User: The target is RelE, an addiction module toxin from Methylocella silvestris, and the binder is a nanobody.

Target sequence: MKAYRTRSFQREAKNDGVSDEDCAEALRRAERGLIDADLGGCLIKQRIPRGNRGAAKGSSAIIFYKREEIAVYLHIFPKSGKANLTRSELEAYRAFAQELEKLTAEKFEELVAKKGWRELQI

Starting nanobody: EVQLQESGGGLVQAGGSLRLSCAASGRTDSIYIMGWFRQAPGKEREFVAEINWELGTTYYADSVKGRFTISRDNAKNTVYLQMNSLKPEDTAVYYCAARLFSRADVYYWGQGTQVTVSS

Co-folded model of the target and the binder:
């Protein structure tokens, strides 16, 4: 299983106080078949609990996901309580996911080396 | 709110080259695609080129393939359009365009820059 975070996701996660381990646990749940929402087009929504701080506050992540193969973290929902992507947002992320499906392992390594993507340790 | 500022337009002879730039500012955190459209007098605005911001993959209108190259500098939030082998038919106002993941149903537009290709 290979897991990556886009440059944009990393900024959102930092701003939202979401740690690497929080992300890794959300993916481990998906690998066990615990998917909070299946959005179609190889996209899932996973709740990312921030179980290290008091208020019952959580974020949701949009993840390109193929079980036992690859995950790419794309977006974190804002803390404002937005429940789901809008239709136009979902269509945009699905189009992005179609582009991700075309990429080789070498291309993902290039994105990490040159374009600010980070591998997530599982 | 994202603001787009084009530069690099001008007058050039057929066969010549120009490089357009577009700098994005404001809310740039969710840029999905940046690209270029153009509008010749009396015609509808038409697609020229686009680049996927995260992936760097590109798409071109058939009329410019092999002559135009789109590229980006993510550190400067800037997209470029290198236009080579220019033809009189390329004469238009060129608009920078952006789509954000947060508002993917709308384009954000620059003010446009004139490109004139003389015979």
């Amino acid at each position: 299983m290979k897991a990556y975070r886009t440059r944009s996701f990393q900024r959102e996660a930092k701003n939202d106080g979401v740690s690497d381990e929080d992300c890794a646990e959300a993916l481990r749940r998906a690998e066990r078949g615990l998917i909070d929402a299946d959005l179609g087009g190889c996209l899932i929504k996973q709740r990312i609990p921030r179980g290290n701080r008091g208020a019952a506050k959580g974020s949701s992540a949009i993840i390109f996901y193929k079980r036992e193969e690859i995950a790419v973290y794309l977006h974190i929902f804002p803390k404002s309580g937005k429940a789901n992507l809008t239709r136009s947002e979902l269509e945009a992320y699905r189009a992005f996911a179609q582009e991700l499906e075309k990429l080789t392992a070498e291309k993902f390594e290039e994105l990490v080396a040159k374009k600010g993507w980070r591998e997530l340790q599982i | 709110e994202v603001q787009l500022q084009e530069s690099g337009g001008g007058l050039v002879q057929a066969g010549g080259s120009l490089r357009l730039s577009c700098a994005a500012s404001g809310r740039t955190d969710s840029i999905y695609i940046m690209g270029w459209f153009r509008q010749a007098p009396g015609k509808e605005r038409e697609f020229v080129a686009e680049i996927n911001w995260e992936l760097g993959t590109t798409y071109y209108a058939d009329s410019v393939k092999g002559r135009f190259t789109i590229s980006r500098d993510n550190a400067k939030n800037t997209v470029y359009l290198q236009m080579n082998s220019l033809k009189p038919e390329d004469t238009a106002v060129y608009y920078c365009a952006a789509r954000l993941f947060s508002r993917a149903d709308v384009y954000y537009w620059g003010q446009g820059t004139q490109v004139t290709v003389s015979s």

Where does it sit?

Advisor: Mainly on the target helix bearing S88, A92, Y93, F96 and E99, with S8 and W117 nearby. Numbering is sequential along each chain, not an antibody scheme. Structures and changes in binding are all computed, not measured.

User: Replacements are always in the binder, and the residues they contact are the target's. The first round makes M34V, F101W, R103S and A104P. In CDR3, F101 rests on A92, Y93 and F96, and A104 grazes S88 and A92; the others lack steady contacts. Does this loosen the hold?

Advisor: No, the predicted hold is firmer, and this becomes the baseline. W101 keeps the same partners, while P104 packs against S88, E89 and A92. A broader ring and a stiffer loop may help, though no replacement is isolated.

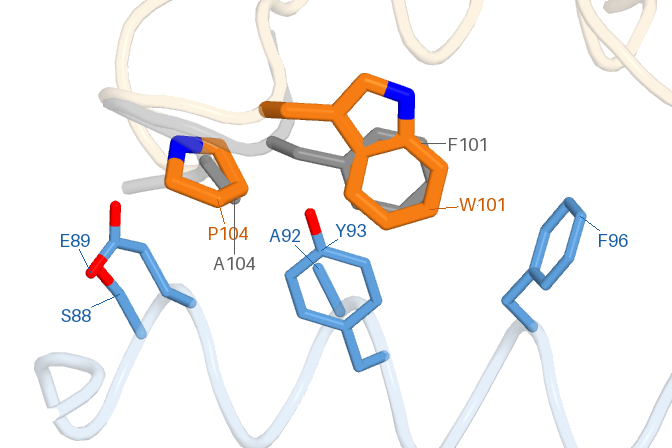
F101W and A104P by target A92, Y93 and F96, with old side chains gray, new ones orange and target residues blue. The close-ups each come from a single predicted structure, whose polar contacts are dashed; some don't hold up in repeat predictions, and the text doesn't count them.

User: Next come E54N, G56E and P104Y. In CDR2, E54 hydrogen-bonds to R7, S8 and W117, and G56 has no steady partner. P104 sits on the helix. Would binding stay the same?

Advisor: No, predicted binding falls sharply, with no reliable placement of the binder. Tyrosine may be too bulky for proline's spot.

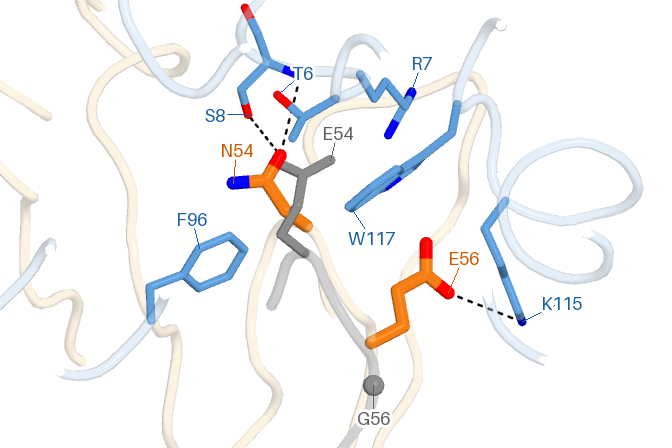
E54N and G56E near target R7, S8 and W117.

User: What about Y32L, E54D and S102R? Y32 in CDR1 contacts A92, E54 reaches R7, S8 and W117, and S102 brushes E89. Is this the better binder?

Advisor: Yes, it is predicted better and becomes the baseline. L32 packs on target F96. The shorter D54 releases R7 and S8, keeps W117 and bonds to K115 through its backbone, while R102 makes only glancing contacts. Added nonpolar cover on F96 may contribute.

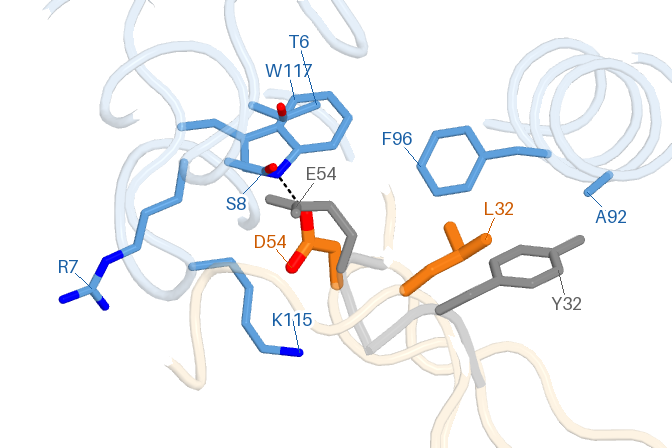
E54D and Y32L with target S8, F96, K115 and W117.

User: Now L55F, T57Y and W101N. L55 nestles among F96, E99, L100, L111 and W117, T57 touches E99, and W101 lies against S8, L74, H75, Y93 and F96. Is it stickier?

Advisor: No, it is modelled as far less sticky. F55 adds target L103, Y57 reaches target K102 and L103, and N101 bonds to S8, E12 and H75 but leaves F96. Those hydrogen bonds probably cannot replace a large buried ring.

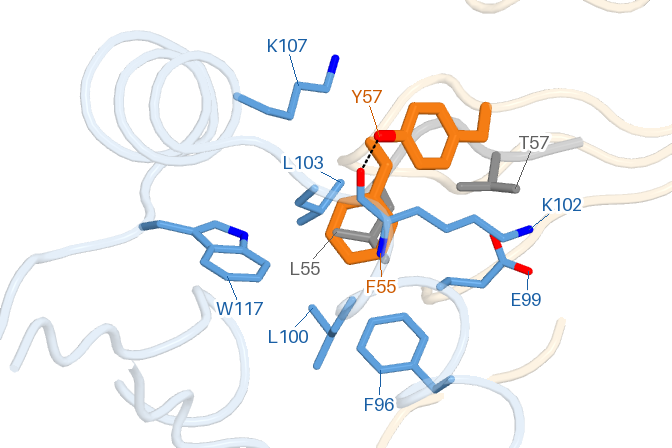
L55F and T57Y among target F96, E99, K102 and L103.

User: Take D29T, W53Y, L55E and P104K. D29 forms a salt bridge with R11, W53 skims K115, L55 fills its hydrophobic patch, and P104 meets E89 and A92. Does the hold weaken?

Advisor: Yes, greatly in the prediction, which finds no dependable pose. Burying a charge at binder position 55 is one likely cost.

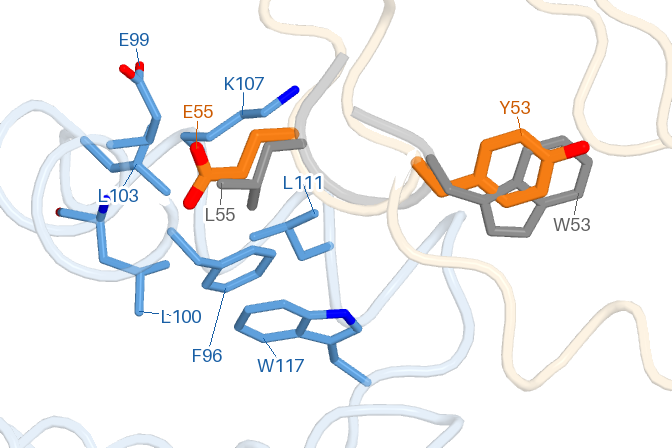
L55E and W53Y laid onto the baseline's pose, near target F96, L100 and W117.

User: D54 bonds to K115 and W117, T57 touches E99, and R102 grazes H75 and E89. With D54S, T57M and R102Q, would binding be unchanged?

Advisor: No, computed binding drops steeply. S54 still touches W117 but loses both hydrogen bonds, M57 stays on E99, and Q102 only skims the target. The lost bonds may explain it.

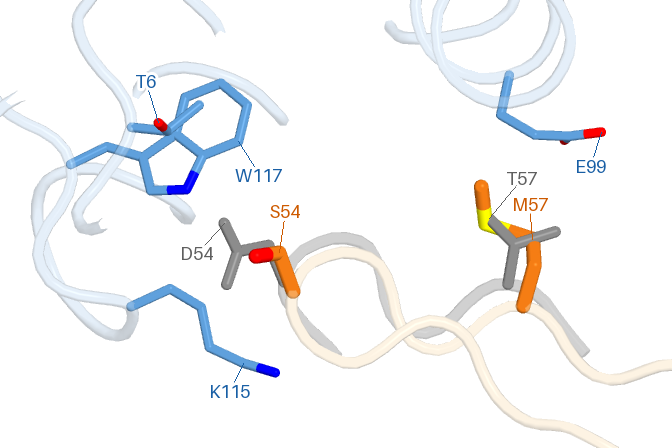
D54S and T57M beside target E99, K115 and W117.

User: Consider D29G, T57S and D105T. D29 pairs with R11, T57 rests on E99, and D105 bonds to S88 near the like-charged E89. Is this variant better?

Advisor: No, it is predicted comparable, so the baseline stays. G29 loses the salt bridge, S57 bonds to E99, and T105 packs on S88 and E89. Either that bridge matters little or relieving repulsion offsets its loss.

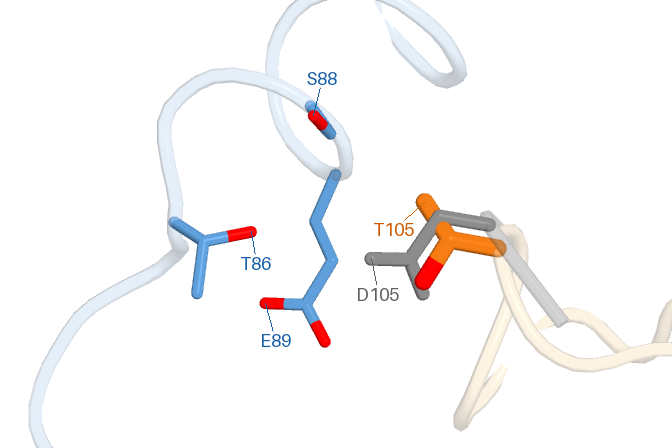
D105T with target T86, S88 and E89.

User: L55Q, W101S and P104L alter the leucine by W117, the tryptophan by Y93 and the proline by A92. Do they make it stickier?

Advisor: No, it is expected to be much less sticky, and no pose is trustworthy. Two hydrophobic anchors turn polar at once, which plausibly undermines the interface.

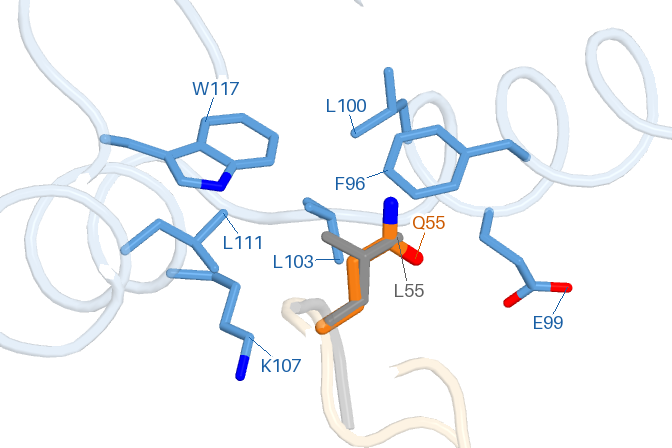
L55Q laid onto the baseline's pose, amid target F96, L100, L111 and W117.

User: This round has I33N, N52Y and V106K. Only N52, in CDR2, has a steady partner, F96. Is the hold reduced?

Advisor: No, the modelled hold is firmer, making this the baseline. Y52 spans target F96 and E99, and binder Y59 gains a bond to target K102. N33 and K106 make no steady contact, so the tyrosine's wider coverage is the likeliest explanation, though unproven.

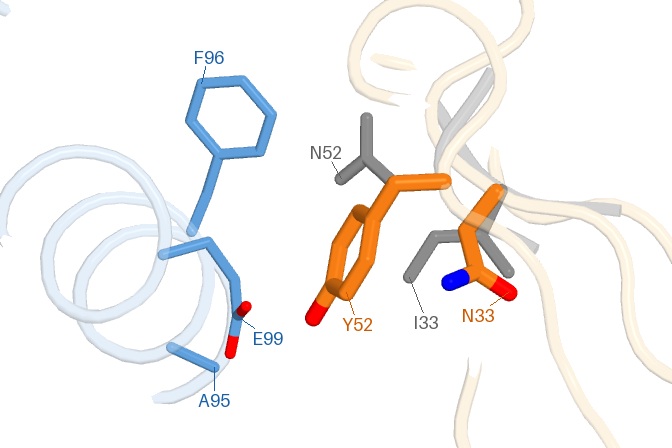
N52Y and I33N near target A95, F96 and E99.

User: Then Y52D, R99L and D105Y. Y52 covers F96 and E99, binder R99 grazes A92, and D105 bonds to S88. Would binding hold steady?

Advisor: No, a large decrease is predicted. D52 and L99 have no steady partners, Y105 only packs on S88, and binder Y59 loses its bond to target K102. Aspartate probably both uncovers F96 and repels E99.

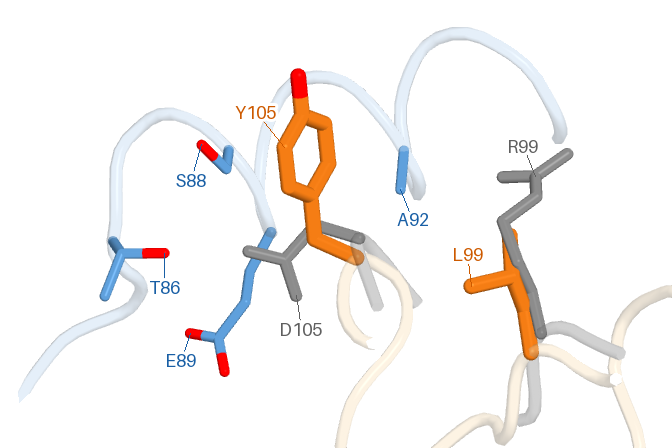
D105Y and R99L by target S88, E89 and A92.

User: How about D29E, L55F and P104I? D29 pairs with R11, L55 contacts F96, L100, L111 and W117, and P104 meets E89, A92 and Y93. Is that a better binder?

Advisor: No, it is predicted far worse. E29 keeps the bridge, and I104 shifts toward F96. F55 stays on F96 but trades L100, L111 and W117 for target L103 and K107, suggesting that shape matters here as well as hydrophobicity.

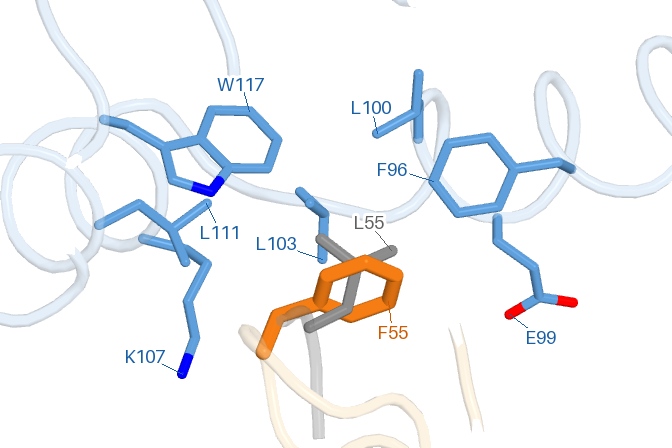
L55F with target F96, L100, L103, L111 and W117.

User: Y52 lies on F96 and E99, T57 brushes E99, and R102 skims H75, E89 and Y93. Do Y52F, T57S and R102S add stickiness?

Advisor: No, computed stickiness declines. F52 keeps both partners, S57 bonds to E99, and S102 remains peripheral. Binder R27 loses its salt bridge to target E12. That or the missing tyrosine hydroxyl could matter, but the contacts don't settle it.

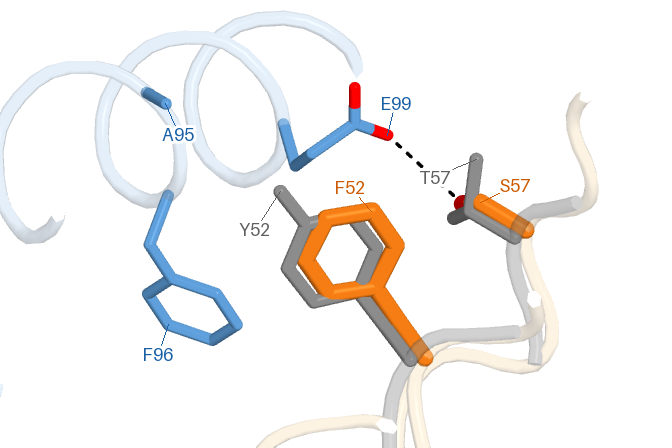
Y52F and T57S beside target A95, F96 and E99.

User: Next are T57H, Y59R and P104E. T57 grazes E99, Y59 bonds to E99 and target K102, and P104 sits against E89, A92 and Y93. Does the grip suffer?

Advisor: Yes, the predicted grip is far weaker. H57 bonds to E99, but R59 has no steady contact, and E104 leaves the helix for K82. Repulsion from target E89 may push it away.

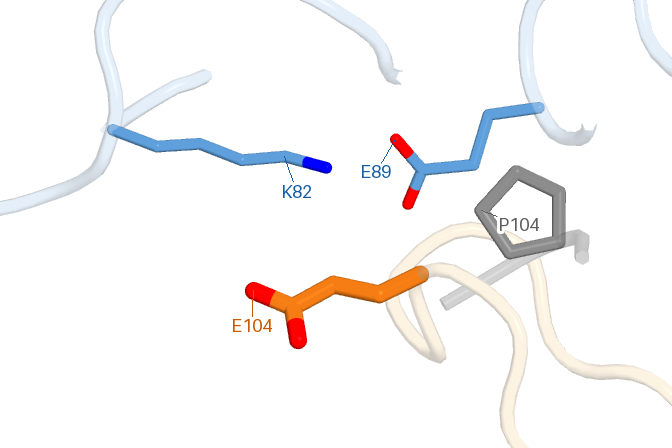
P104E with target K82 and E89, the old binder laid onto the new pose.

User: With S30Q, T57L and P104R, would binding be preserved? S30 and T57 lightly touch S8 and E99 respectively, while P104 packs on the helix.

Advisor: No, modelled binding drops heavily, leaving no credible pose. Arginine could complement target E89 in charge, but is probably too long for this spot.

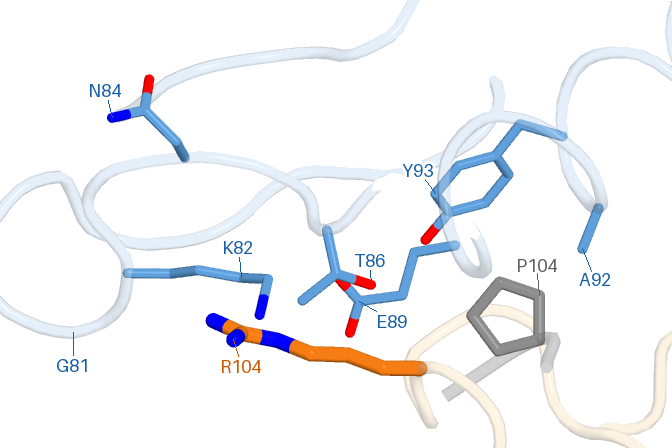
P104R laid onto the baseline's pose, near target E89, A92 and Y93.

User: Now S30D, D54G and R102K. S30 brushes S8, D54 bonds to W117, and R102 grazes H75, E89 and Y93. Is this one better?

Advisor: No, it is predicted much worse, and its placement is uncertain. Glycine cannot make aspartate's side-chain bond and may loosen CDR2.

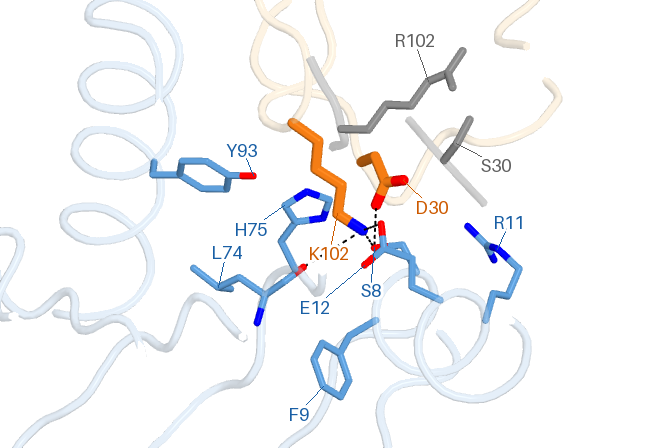
R102K and S30D near target S8, E12, H75 and Y93.

User: Try R27K, W53P, P104M and D105L. R27 pairs with E12, W53 skims K115, P104 packs by A92, and D105 bonds to S88. Is it stickier?

Advisor: No, far less sticky by prediction, with no convincing pose. Proline could distort CDR2, and methionine could crowd the target helix, but the effects are inseparable.

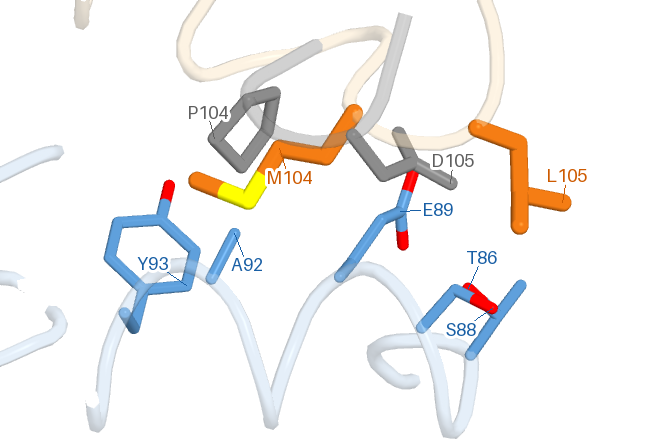
D105L and P104M by target S88, E89, A92 and Y93.

User: Y59 bonds to E99 and target K102, R102 has only glancing contacts, and P104 meets E89, A92 and Y93. Do Y59N, R102P and P104V reduce the hold?

Advisor: No, the predicted hold is about the same, and the baseline stays. N59 preserves both bonds, P102 stays peripheral, and compact V104 keeps A92 and Y93. Binder R27 again loses target E12, so that bridge looks dispensable.

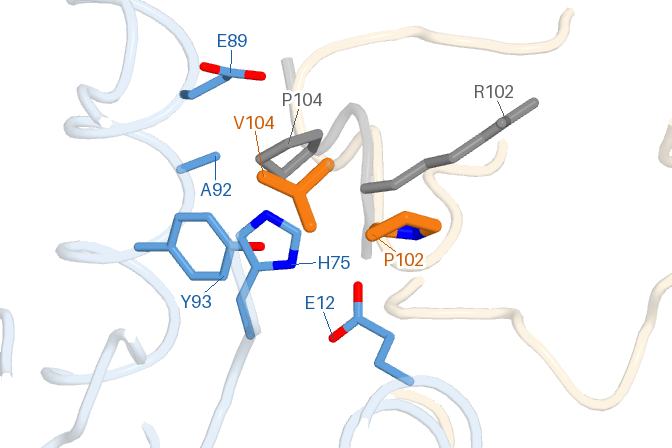
P104V and R102P with target H75, E89, A92 and Y93.

User: Suppose Y52F, T57S and R102S return with S103R. Y52 covers F96 and E99, T57 and R102 barely reach the target, and S103 has no steady partner. Would binding stay level?

Advisor: No, it is computed to decrease, as it does without S103R. F52 keeps its partners, S57 bonds to E99, S102 only grazes, and R103 finds no steady contact. Since T57S and another replacement of R102 appear in comparable variants, suspicion falls tentatively on Y52F.

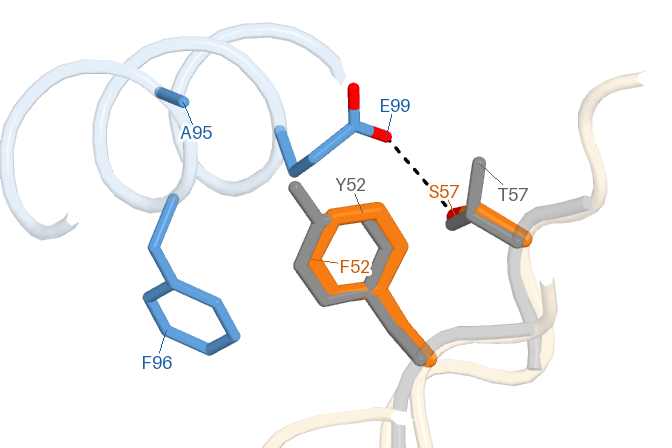
Y52F and T57S near target A95, F96 and E99.

User: Which design comes out best, and what does this target want?

Advisor: The round nine design, predicted to bind far better than the start, with a confidently modelled interface. It carries Y32L, I33N, M34V, N52Y, E54D, F101W, S102R, R103S, A104P and V106K.

Final sequence: EVQLQESGGGLVQAGGSLRLSCAASGRTDSILNVGWFRQAPGKEREFVAEIYWDLGTTYYADSVKGRFTISRDNAKNTVYLQMNSLKPEDTAVYYCAARLWRSPDKYYWGQGTQVTVSS

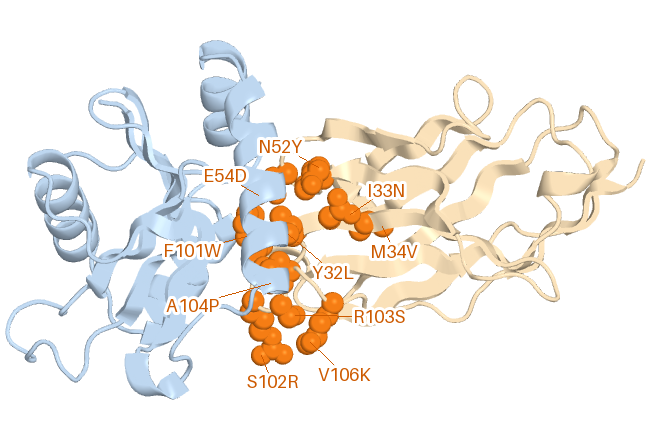
The final complex, target pale blue and binder pale orange, with side chains that differ from the start as orange spheres.

The predictions favor surrounding target F96 with binder L32, Y52, L55 and W101. Leucine at 55 suits the patch of target L100, L111 and W117, and tryptophan at 101 reaches across to target T6, S8 and L74. Binder position 104 appears to need something compact, proline or valine, against target A92 and Y93. Around this core, they favor aspartate at 54 bonding to target W117, and tyrosine or asparagine at 59 bonding to target E99 and K102. Binder positions 29, 57, 102 and 105 tolerate some change.

They disfavor polar residues at 55 or 101, phenylalanine at 55, aspartate or phenylalanine at 52, serine or glycine at 54, and larger or charged side chains at 104. Because replacements always come in groups, each preference remains an inference.